Side-chain requirements of a minibinder against a Streptosporangiaceae sensor domain

A site made of an exposed β-strand beside a helix poses a double chemical problem. The strand offers backbone groups that need hydrogen-bond partners in the proper register, while the helix presents a mixture of aliphatic and charged side chains that the same binder must also accommodate. The target here, a sensor domain-containing protein from Streptosporangiaceae, presented such a site to a 67-residue minibinder.

Target sequence: MNRGLWSTLACAALLLAGCTSGGGQYTDGEVHQELVRLRQMLNRSPALPDGFSDKAQPAWKPPFAAGSRACRAILQATSGHAPPRAIMAQAAVTYEGDLLGELAAVGLASYTGGEADWHMRDLGKALDGCASLASGSGTSLPMRDLPLPVLGDGVDGAVARQARGRLNGYPYALNLMLVRSGDTIISIVHTGLSKVDSKRTQQLARSFLK

Starting binder sequence: MKLIKVWTKENPNYEWPEEKLEEILSQDDVYVIIVEARKGGYLYRYYVFEYEGKTFVAEVEELEEED

Co-folded model of the target and the binder:
């Protein structure tokens, strides 16, 4: 009975006084709605391009160190590590493709109050400041503009990049897309060994749009 | 893994032992999406999946760092 819990209760009283500032913005019902909505977006596996597994795998862990702090912000979005203070809900998965080294890393992040637009602009600035997505010995992924695919209705903003370089001395390539649809940012990384088919990347992006 | 709460749209609280959730999550034909959501100013982790024709949500408290 003399655990630190009693001291914690006294500290908890001070914390409760601090927590009376009304920090919670979402009801249980709103959280439930978003949990189901994000699940439904990712459960559209039948619409994935031919050759992709329809079984979602855990969130992608990039096999390289970020090239800079700006690059880390981009990678965090595709890995389900978007800055938590601004989100309502987030989820991330990986789908394996049938080409050697091919996968699709998909991150979804849901916001309220116009925060998605602000975050999309911040990611755009981070992309401009990210010359090489990766760093490390024998590792470099120079970023270049990728012509934006036609994604259809409901897209309120999109940016796309391609990177071709090396990972630990071996050829490595990826296409990156960030798409805002209303209050949701969809982050996609489509990897491969030497070149990544932009049409497959476009099809991937469409799989997560209405 | 510590199971806190399990629900569907129709039933706000299922009385599941943790072993039942673990068994369901181990099945090859169950699509499980891990979602993190903000509730009451705090970030929580949820397992969202289809089971017996319904969409289930399981709130899980993990005592370890992220997986």
């Amino acid at each position: 009975m003399n655990r630190g819990l009693w001291s914690t209760l006294a500290c908890a009283a001070l914390l409760l006084a601090g927590c009376t500032s009304g920090g919670g913005q979402y009801t249980d019902g709103e959280v439930h709605q978003e949990l189901v909505r994000l699940r439904q977006m990712l459960n559209r596996s039948p619409a994935l391009p031919d050759g992709f597994s329809d079984k979602a795998q855990p969130a992608w862990k990039p096999p390289f160190a970020a090239g800079s702090r700006a690059c880390r912000a981009i990678l965090q979005a595709t890995s389900g590590h978007a800055p938590p203070r601004a989100i309502m809900a987030q989820a991330a998965v990986t789908y394996e493709g049938d080409l050697l080294g091919e996968l699709a890393a998909v991150g979804l992040a849901s916001y309220t109050g116009g925060e998605a637009d602000w975050h999309m602009r911040d990611l755009g600035k981070a992309l401009d400041g990210c010359a090489s997505l990766a760093s490390g010995s024998g590792t470099s992924l120079p970023m270049r503009d990728l012509p934006l695919p036609v994604l259809g209705d409901g897209v309120d903003g999109a940016v796309a990049r391609q990177a071709r370089g090396r990972l630990n001395g071996y050829p490595y390539a990826l296409n990156l897309m960030l798409v805002r649809s209303g209050d949701t940012i969809i982050s996609i990384v489509h990897t491969g060994l030497s070149k990544v088919d932009s049409k497959r990347t476009q099809q991937l992006a469409r799989s997560f749009l209405k | 893994m510590k199971l806190i709460k399990v629900w569907t749209k129709e039933n706000p609280n299922y009385e599941w032992p943790e072993e039942k959730l673990e068994e369901i999550l181990s099945q090859d034909d169950v699509y499980v999406i891990i979602v993190e959501a903000r509730k009451g100013g705090y970030l929580y982790r949820y397992y969202v999946f289809e089971y017996e024709g319904k969409t289930f949500v399981a709130e899980v408290e993990e005592l370890e760092e992220e997986d």

All structures and binding effects described here, however plausible, were computed rather than measured. In the starting model, binder strand 3 paired with the target backbone at Met88 and Gln90, while side chains from strands 3 and 4 met the helix bearing target Leu35 and Arg39. Each candidate was made from, and compared with, the best design so far, termed the parent.

Of the parent and the p.Val35Ala candidate, the better predicted binder was the parent, by a wide margin. Binder Val35, on strand 3, had rested against target Leu35, Leu38 and Ala91, and with alanine no reliable complex was obtained. In this background, the lost methyl groups may have been needed to fill the space between helix and strand.

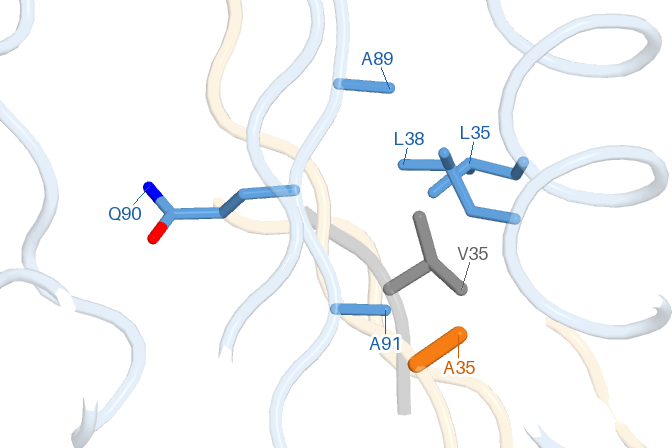
The p.Val35Ala change, with the old side chain gray, the new one orange, and target residues including Leu35, Leu38 and Ala91 blue. These views use one predicted model apiece and draw its polar contacts as dashes; the description keeps to bonds found in a majority of the models.

Predicted binding dropped with p.Asp28Asn. Binder Asp28, in a loop, had hydrogen-bonded through its backbone to target Lys55, but the asparagine candidate could not be placed with confidence. Since asparagine retains that backbone, loss of the negative charge was a possible cause.

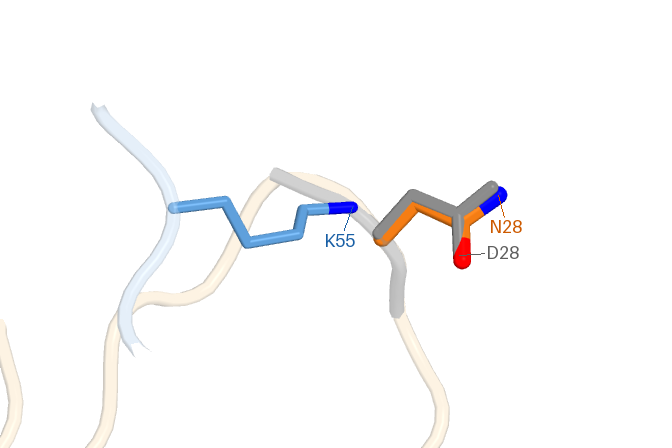
The p.Asp28Asn candidate laid onto the parent's pose, near target Lys55.

The next change, p.Val48Tyr, greatly hurt modelled binding. Binder Val48, on strand 4, had lain against target Arg39 and formed a backbone hydrogen bond to it. The candidate had no well-defined binding mode, which suggested that an aromatic ring was poorly accommodated beside the helix.

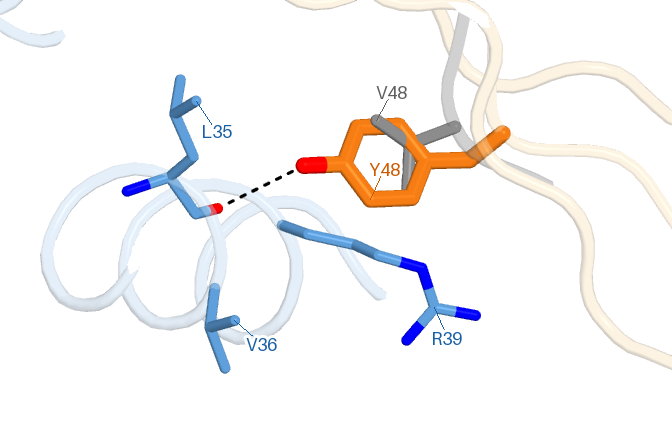
The p.Val48Tyr change beside target Leu35, Val36 and Arg39.

With p.Phe49Gln included, the binder was expected to fall far short of the parent. Binder Phe49, on strand 4, had only grazed target Arg39, so direct contacts did not explain why the complex became uncertain. The ring may instead have supported the binder's own fold.

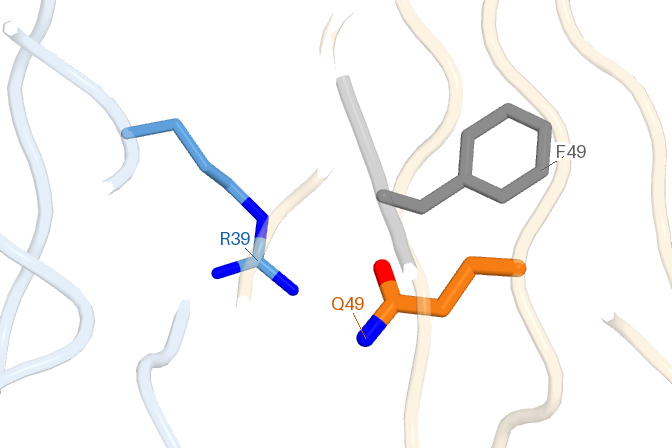
The p.Phe49Gln candidate superposed on the parent's pose, with target Arg39.

In the computational screen, p.Tyr31Leu was predicted to weaken binding. Binder Tyr31, in a loop, had hydrogen-bonded to target Asp54, leaned on Lys55 and engaged Arg39 through its own backbone. Leucine gave no dependable pose, perhaps because its side chain offered no polar group to these polar surroundings.

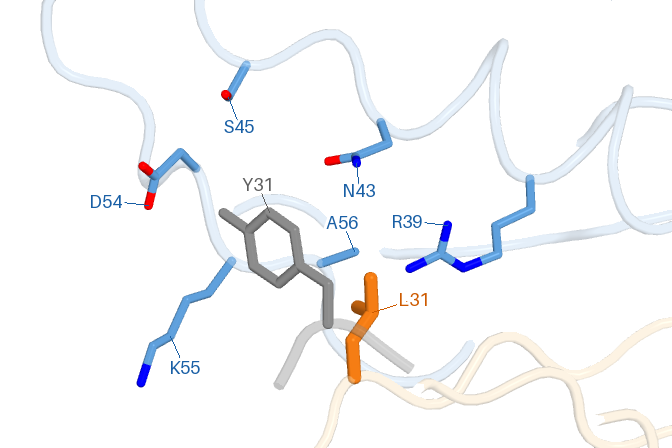
The p.Tyr31Leu change among target Arg39, Asp54 and Lys55.

The affinity of the p.Val35Thr candidate was estimated to be much lower than the parent's. Threonine resembles valine in shape but would bring a hydroxyl toward target Leu35, Leu38 and Ala91. No convincing complex emerged, consistent with a cost for burying a polar group there.

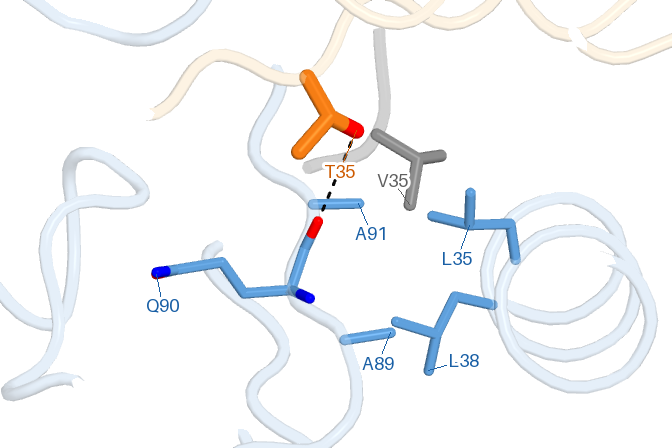
The p.Val35Thr change facing target Leu35, Leu38 and Ala91.

Between the parent and p.Phe49Lys, the prediction strongly favored the parent. As with glutamine, the binder's placement became uncertain, although Phe49 had scarcely reached target Arg39. A second polar replacement thus supported the inference of a structural role.

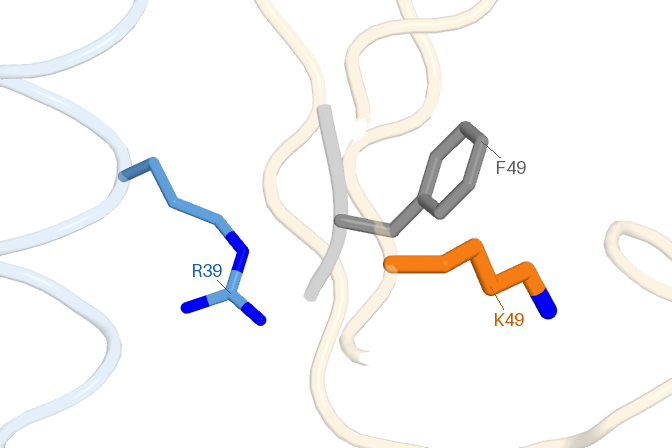
The p.Phe49Lys candidate laid onto the parent's pose, near target Arg39.

Given p.Asp28Ala, computed binding fell sharply. No trustworthy pose remained in which to assess the backbone bond to target Lys55. Alanine cost more than asparagine had, suggesting that this binder loop benefited from polarity as well as charge.

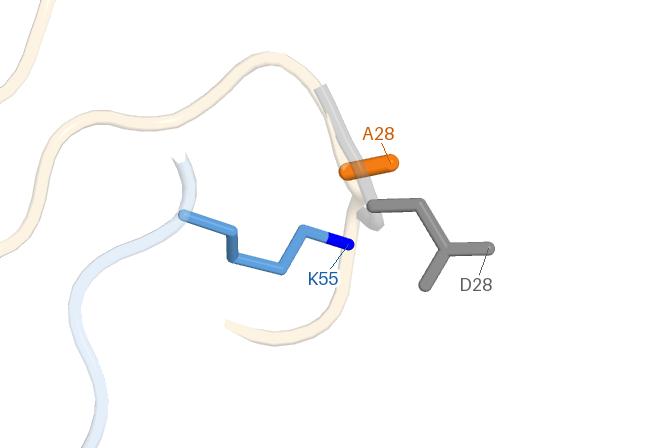
The p.Asp28Ala candidate superposed on the parent's pose, with target Lys55.

The pairing of p.Arg38Trp with p.Val48Gln severely hurt predicted binding. Binder Arg38, on strand 3, had hydrogen-bonded to the backbone of target Pro84 and Ile87 and paired with Met88, while binder Val48 had met target Arg39. The candidate lacked a settled pose, and the loss could not be assigned to either change.

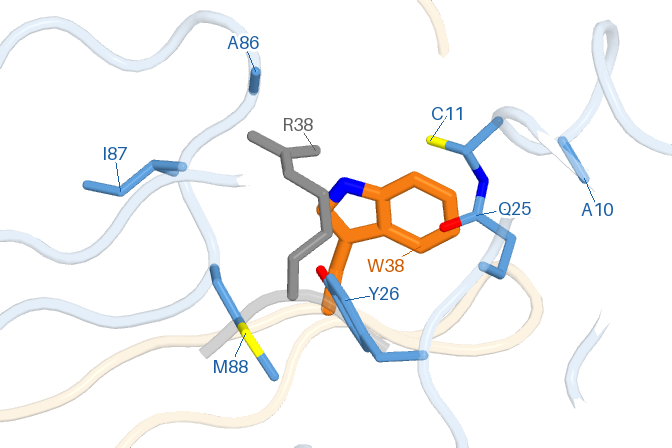
The p.Arg38Trp change, with target Tyr26, Ile87 and Met88.

A binder carrying p.Glu36Thr was expected to underperform the parent. Binder Glu36, on strand 3, had bonded to target Gln90 through both backbone and side chain. Threonine left the binding mode unresolved, so the contacts offered no firm explanation.

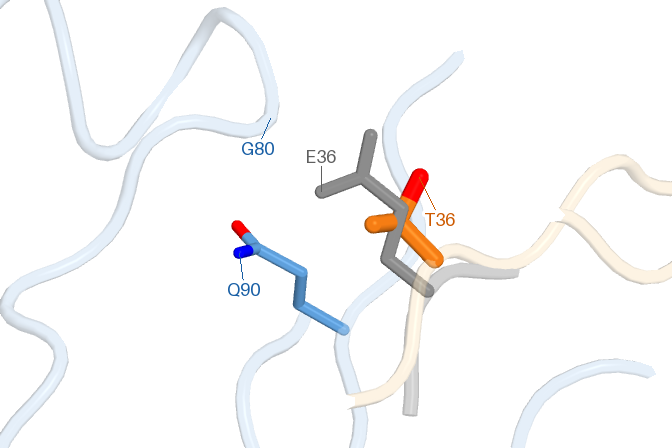
The p.Glu36Thr change near target Gly80 and Gln90.

The screen predicted that p.Tyr31Ser would strengthen binding. Binder Ser31 kept the backbone bond to target Arg39 and exchanged tyrosine's contacts with Asp54 and Lys55 for a hydrogen bond to Asn43. The bond between binder Asp28 and target Lys55 also disappeared. A small hydroxyl-bearing residue may have suited the end of the helix better than either tyrosine or leucine. This candidate became the parent.

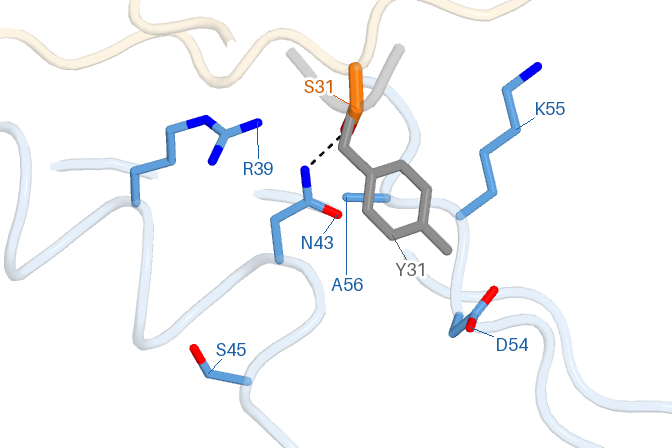
The p.Tyr31Ser change among target Arg39, Asn43, Asp54 and Lys55.

With p.Glu36Phe and p.Glu50Ser together, estimated affinity was lower than that of the new parent. Binder Phe36 retained only the backbone pairing with target Gln90, and on strand 4 the salt bridge from Glu50 to target Arg39 gave way to a serine hydrogen bond. The binder also shifted, and its Arg38 lost the bonds to the backbone of target Pro84 and Ile87. Either change could have been responsible.

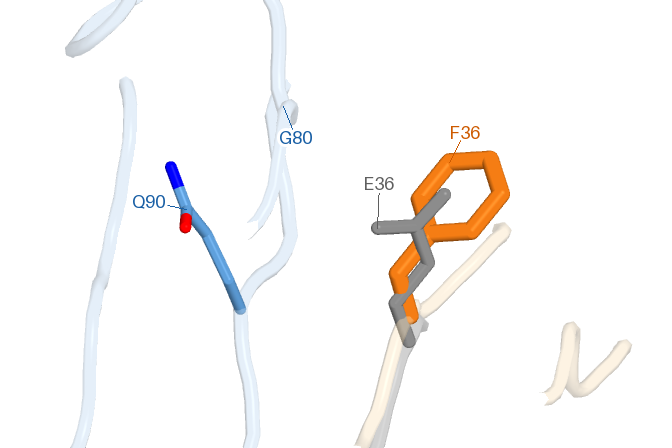
The p.Glu36Phe change near target Gly80 and Gln90.

Of the parent and a candidate combining p.Val35Ala with p.Glu36Ile, the candidate was by far the better predicted binder. Binder Ala35 touched target Ala91 but no longer Leu35, and Ile36 kept only the backbone pairing with target Gln90. Elsewhere, binder Trp7 gained contact with target Val31 and a bond to the backbone of target Asp28, and the backbone of binder Lys9 bonded to target His32, although binder Arg38 released target Pro84. Because p.Val35Ala alone had been very damaging in the starting design, its effect apparently depended on Ile36, Ser31 or both, perhaps through a different seating against the helix. Both changes were carried forward.

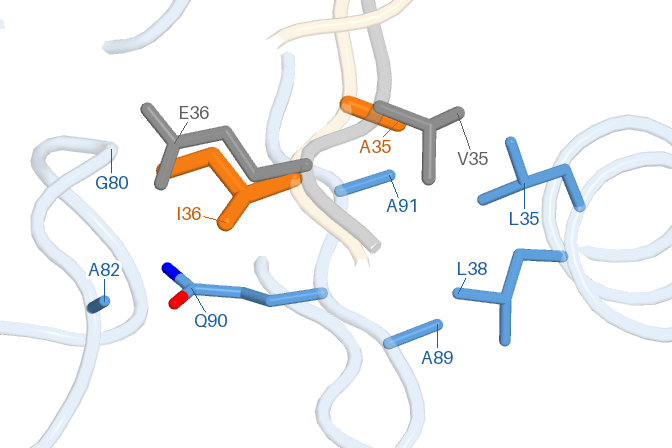
The p.Val35Ala and p.Glu36Ile changes, with target Leu35, Leu38, Gln90 and Ala91.

Predicted binding stayed about level with p.Ser31Thr, and serine was retained. In this parent, binder Ser31 showed only its backbone bond to target Arg39, which threonine preserved. The added methyl group seemed to matter little.

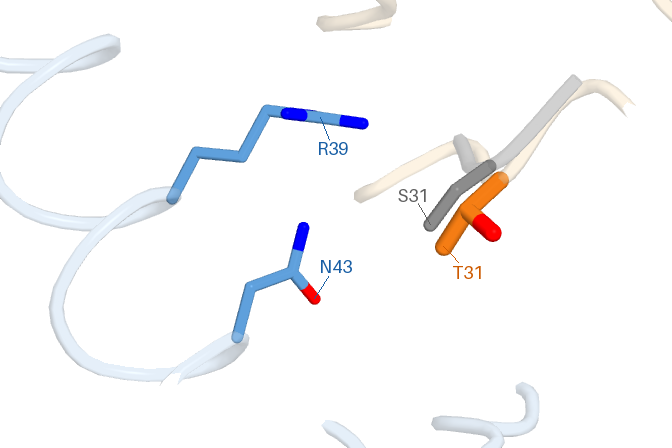
The p.Ser31Thr change beside target Arg39 and Asn43.

The next change, p.Glu50Gln, made little difference to modelled binding and was not adopted. The salt bridge from binder Glu50 to target Arg39 dwindled to a marginal contact, implying that this ion pair contributed little net benefit.

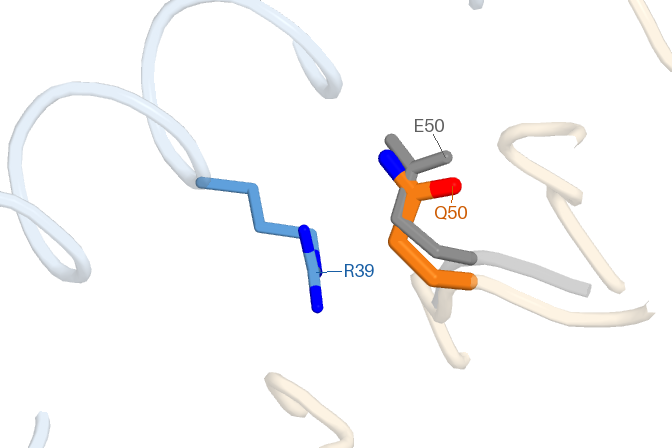
The p.Glu50Gln change beside target Arg39.

With p.Arg38Trp as its sole change, the binder was expected to trail the parent. Tryptophan preserved the bonds to the backbone of target Ile87 and Met88 and added packing against Gly24, Tyr26, Arg85 and Ile87. However, binder Ala37 lost touch with target Leu35, so the peripheral gains may have come at the expense of the central fit.

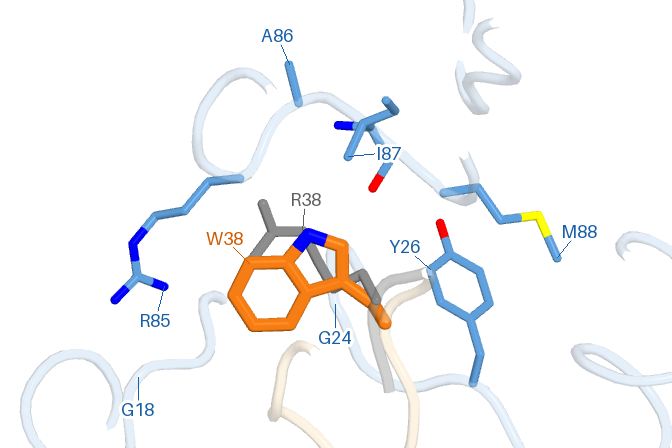
The p.Arg38Trp change among target Gly24, Tyr26, Arg85, Ile87 and Met88.

The affinity of the p.Ile33Gln candidate was estimated to lie far below the parent's. Binder Ile33, on strand 3, had nestled against target Arg39 and Leu42, whereas glutamine reached Arg39 and Ala91 and left Leu42. A polar amide was probably a poor substitute for a branched hydrocarbon on this face of the helix.

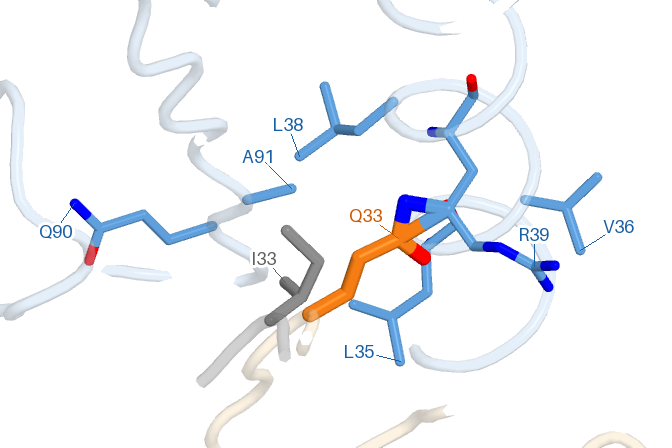
The p.Ile33Gln change, with the parent laid onto the new pose, near target Arg39 and Ala91.

In the screen, p.Tyr42Lys was predicted to strengthen binding, and it was kept. Neither residue at this strand 4 position contacted the target persistently, so the effect appeared indirect. Binder Trp7 left target Asp28, gaining a hydrogen bond to His32 and contact with Gln33. Target Asp28 also lost its salt bridge with binder Lys5 but came against binder Lys39. The contacts did not reveal why this rearrangement occurred.

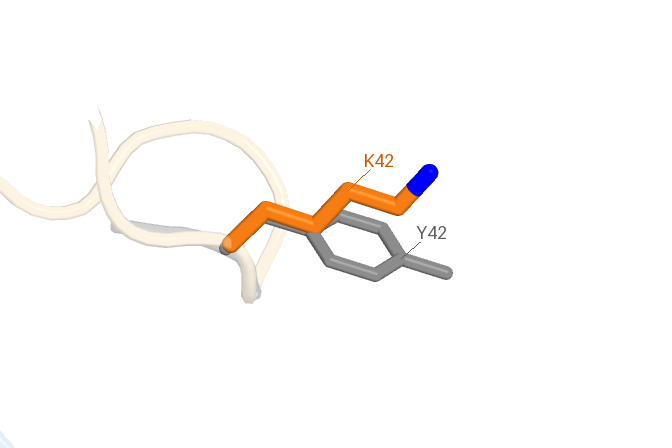
The p.Tyr42Lys change, with no target residue near enough to be drawn.

The best design overall therefore carried p.Tyr31Ser, p.Val35Ala, p.Glu36Ile and p.Tyr42Lys. Its interface was modelled with confidence, and its predicted binding far exceeded that of the starting design.

Final binder sequence: MKLIKVWTKENPNYEWPEEKLEEILSQDDVSVIIAIARKGGKLYRYYVFEYEGKTFVAEVEELEEED

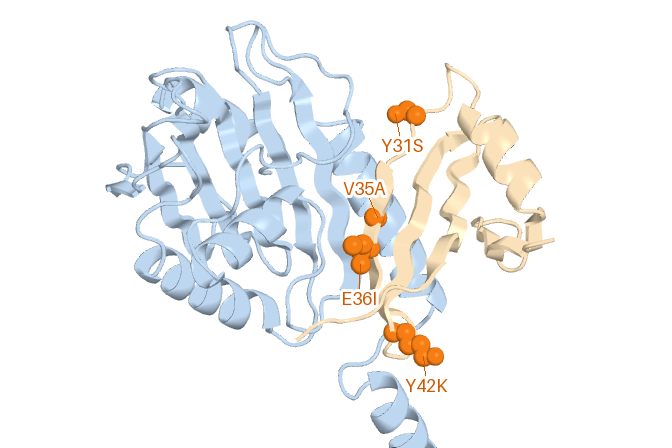
The whole final complex, with the target pale blue, the binder pale orange and side chains that differ from the start as orange spheres.

Taken together, the predictions favored a binder whose positions 36 and 38 paired through the backbone with target Gln90 and Met88, flanked by compact nonpolar side chains. Binder Ile33 met target Arg39 and Leu42, Ala35 met Ala91, Ala37 met Leu35 and Ala89, and Val48 met Leu35 and Arg39. Binder Trp7, Lys39, Tyr46, Thr55 and Val57 covered more of the helix, though none was varied. The preferred binder residues were serine or threonine at 31, arginine over tryptophan at 38 and lysine over tyrosine at 42, while the charge at 50 was dispensable. Alanine at 35 was favored only in the company of Ile36 and Ser31. The predictions argued against polar side chains at 33 and 35, a bulky ring at 48 and, at least in the starting background, threonine at 36, polar replacements for Phe49 and removal of the charge on binder Asp28.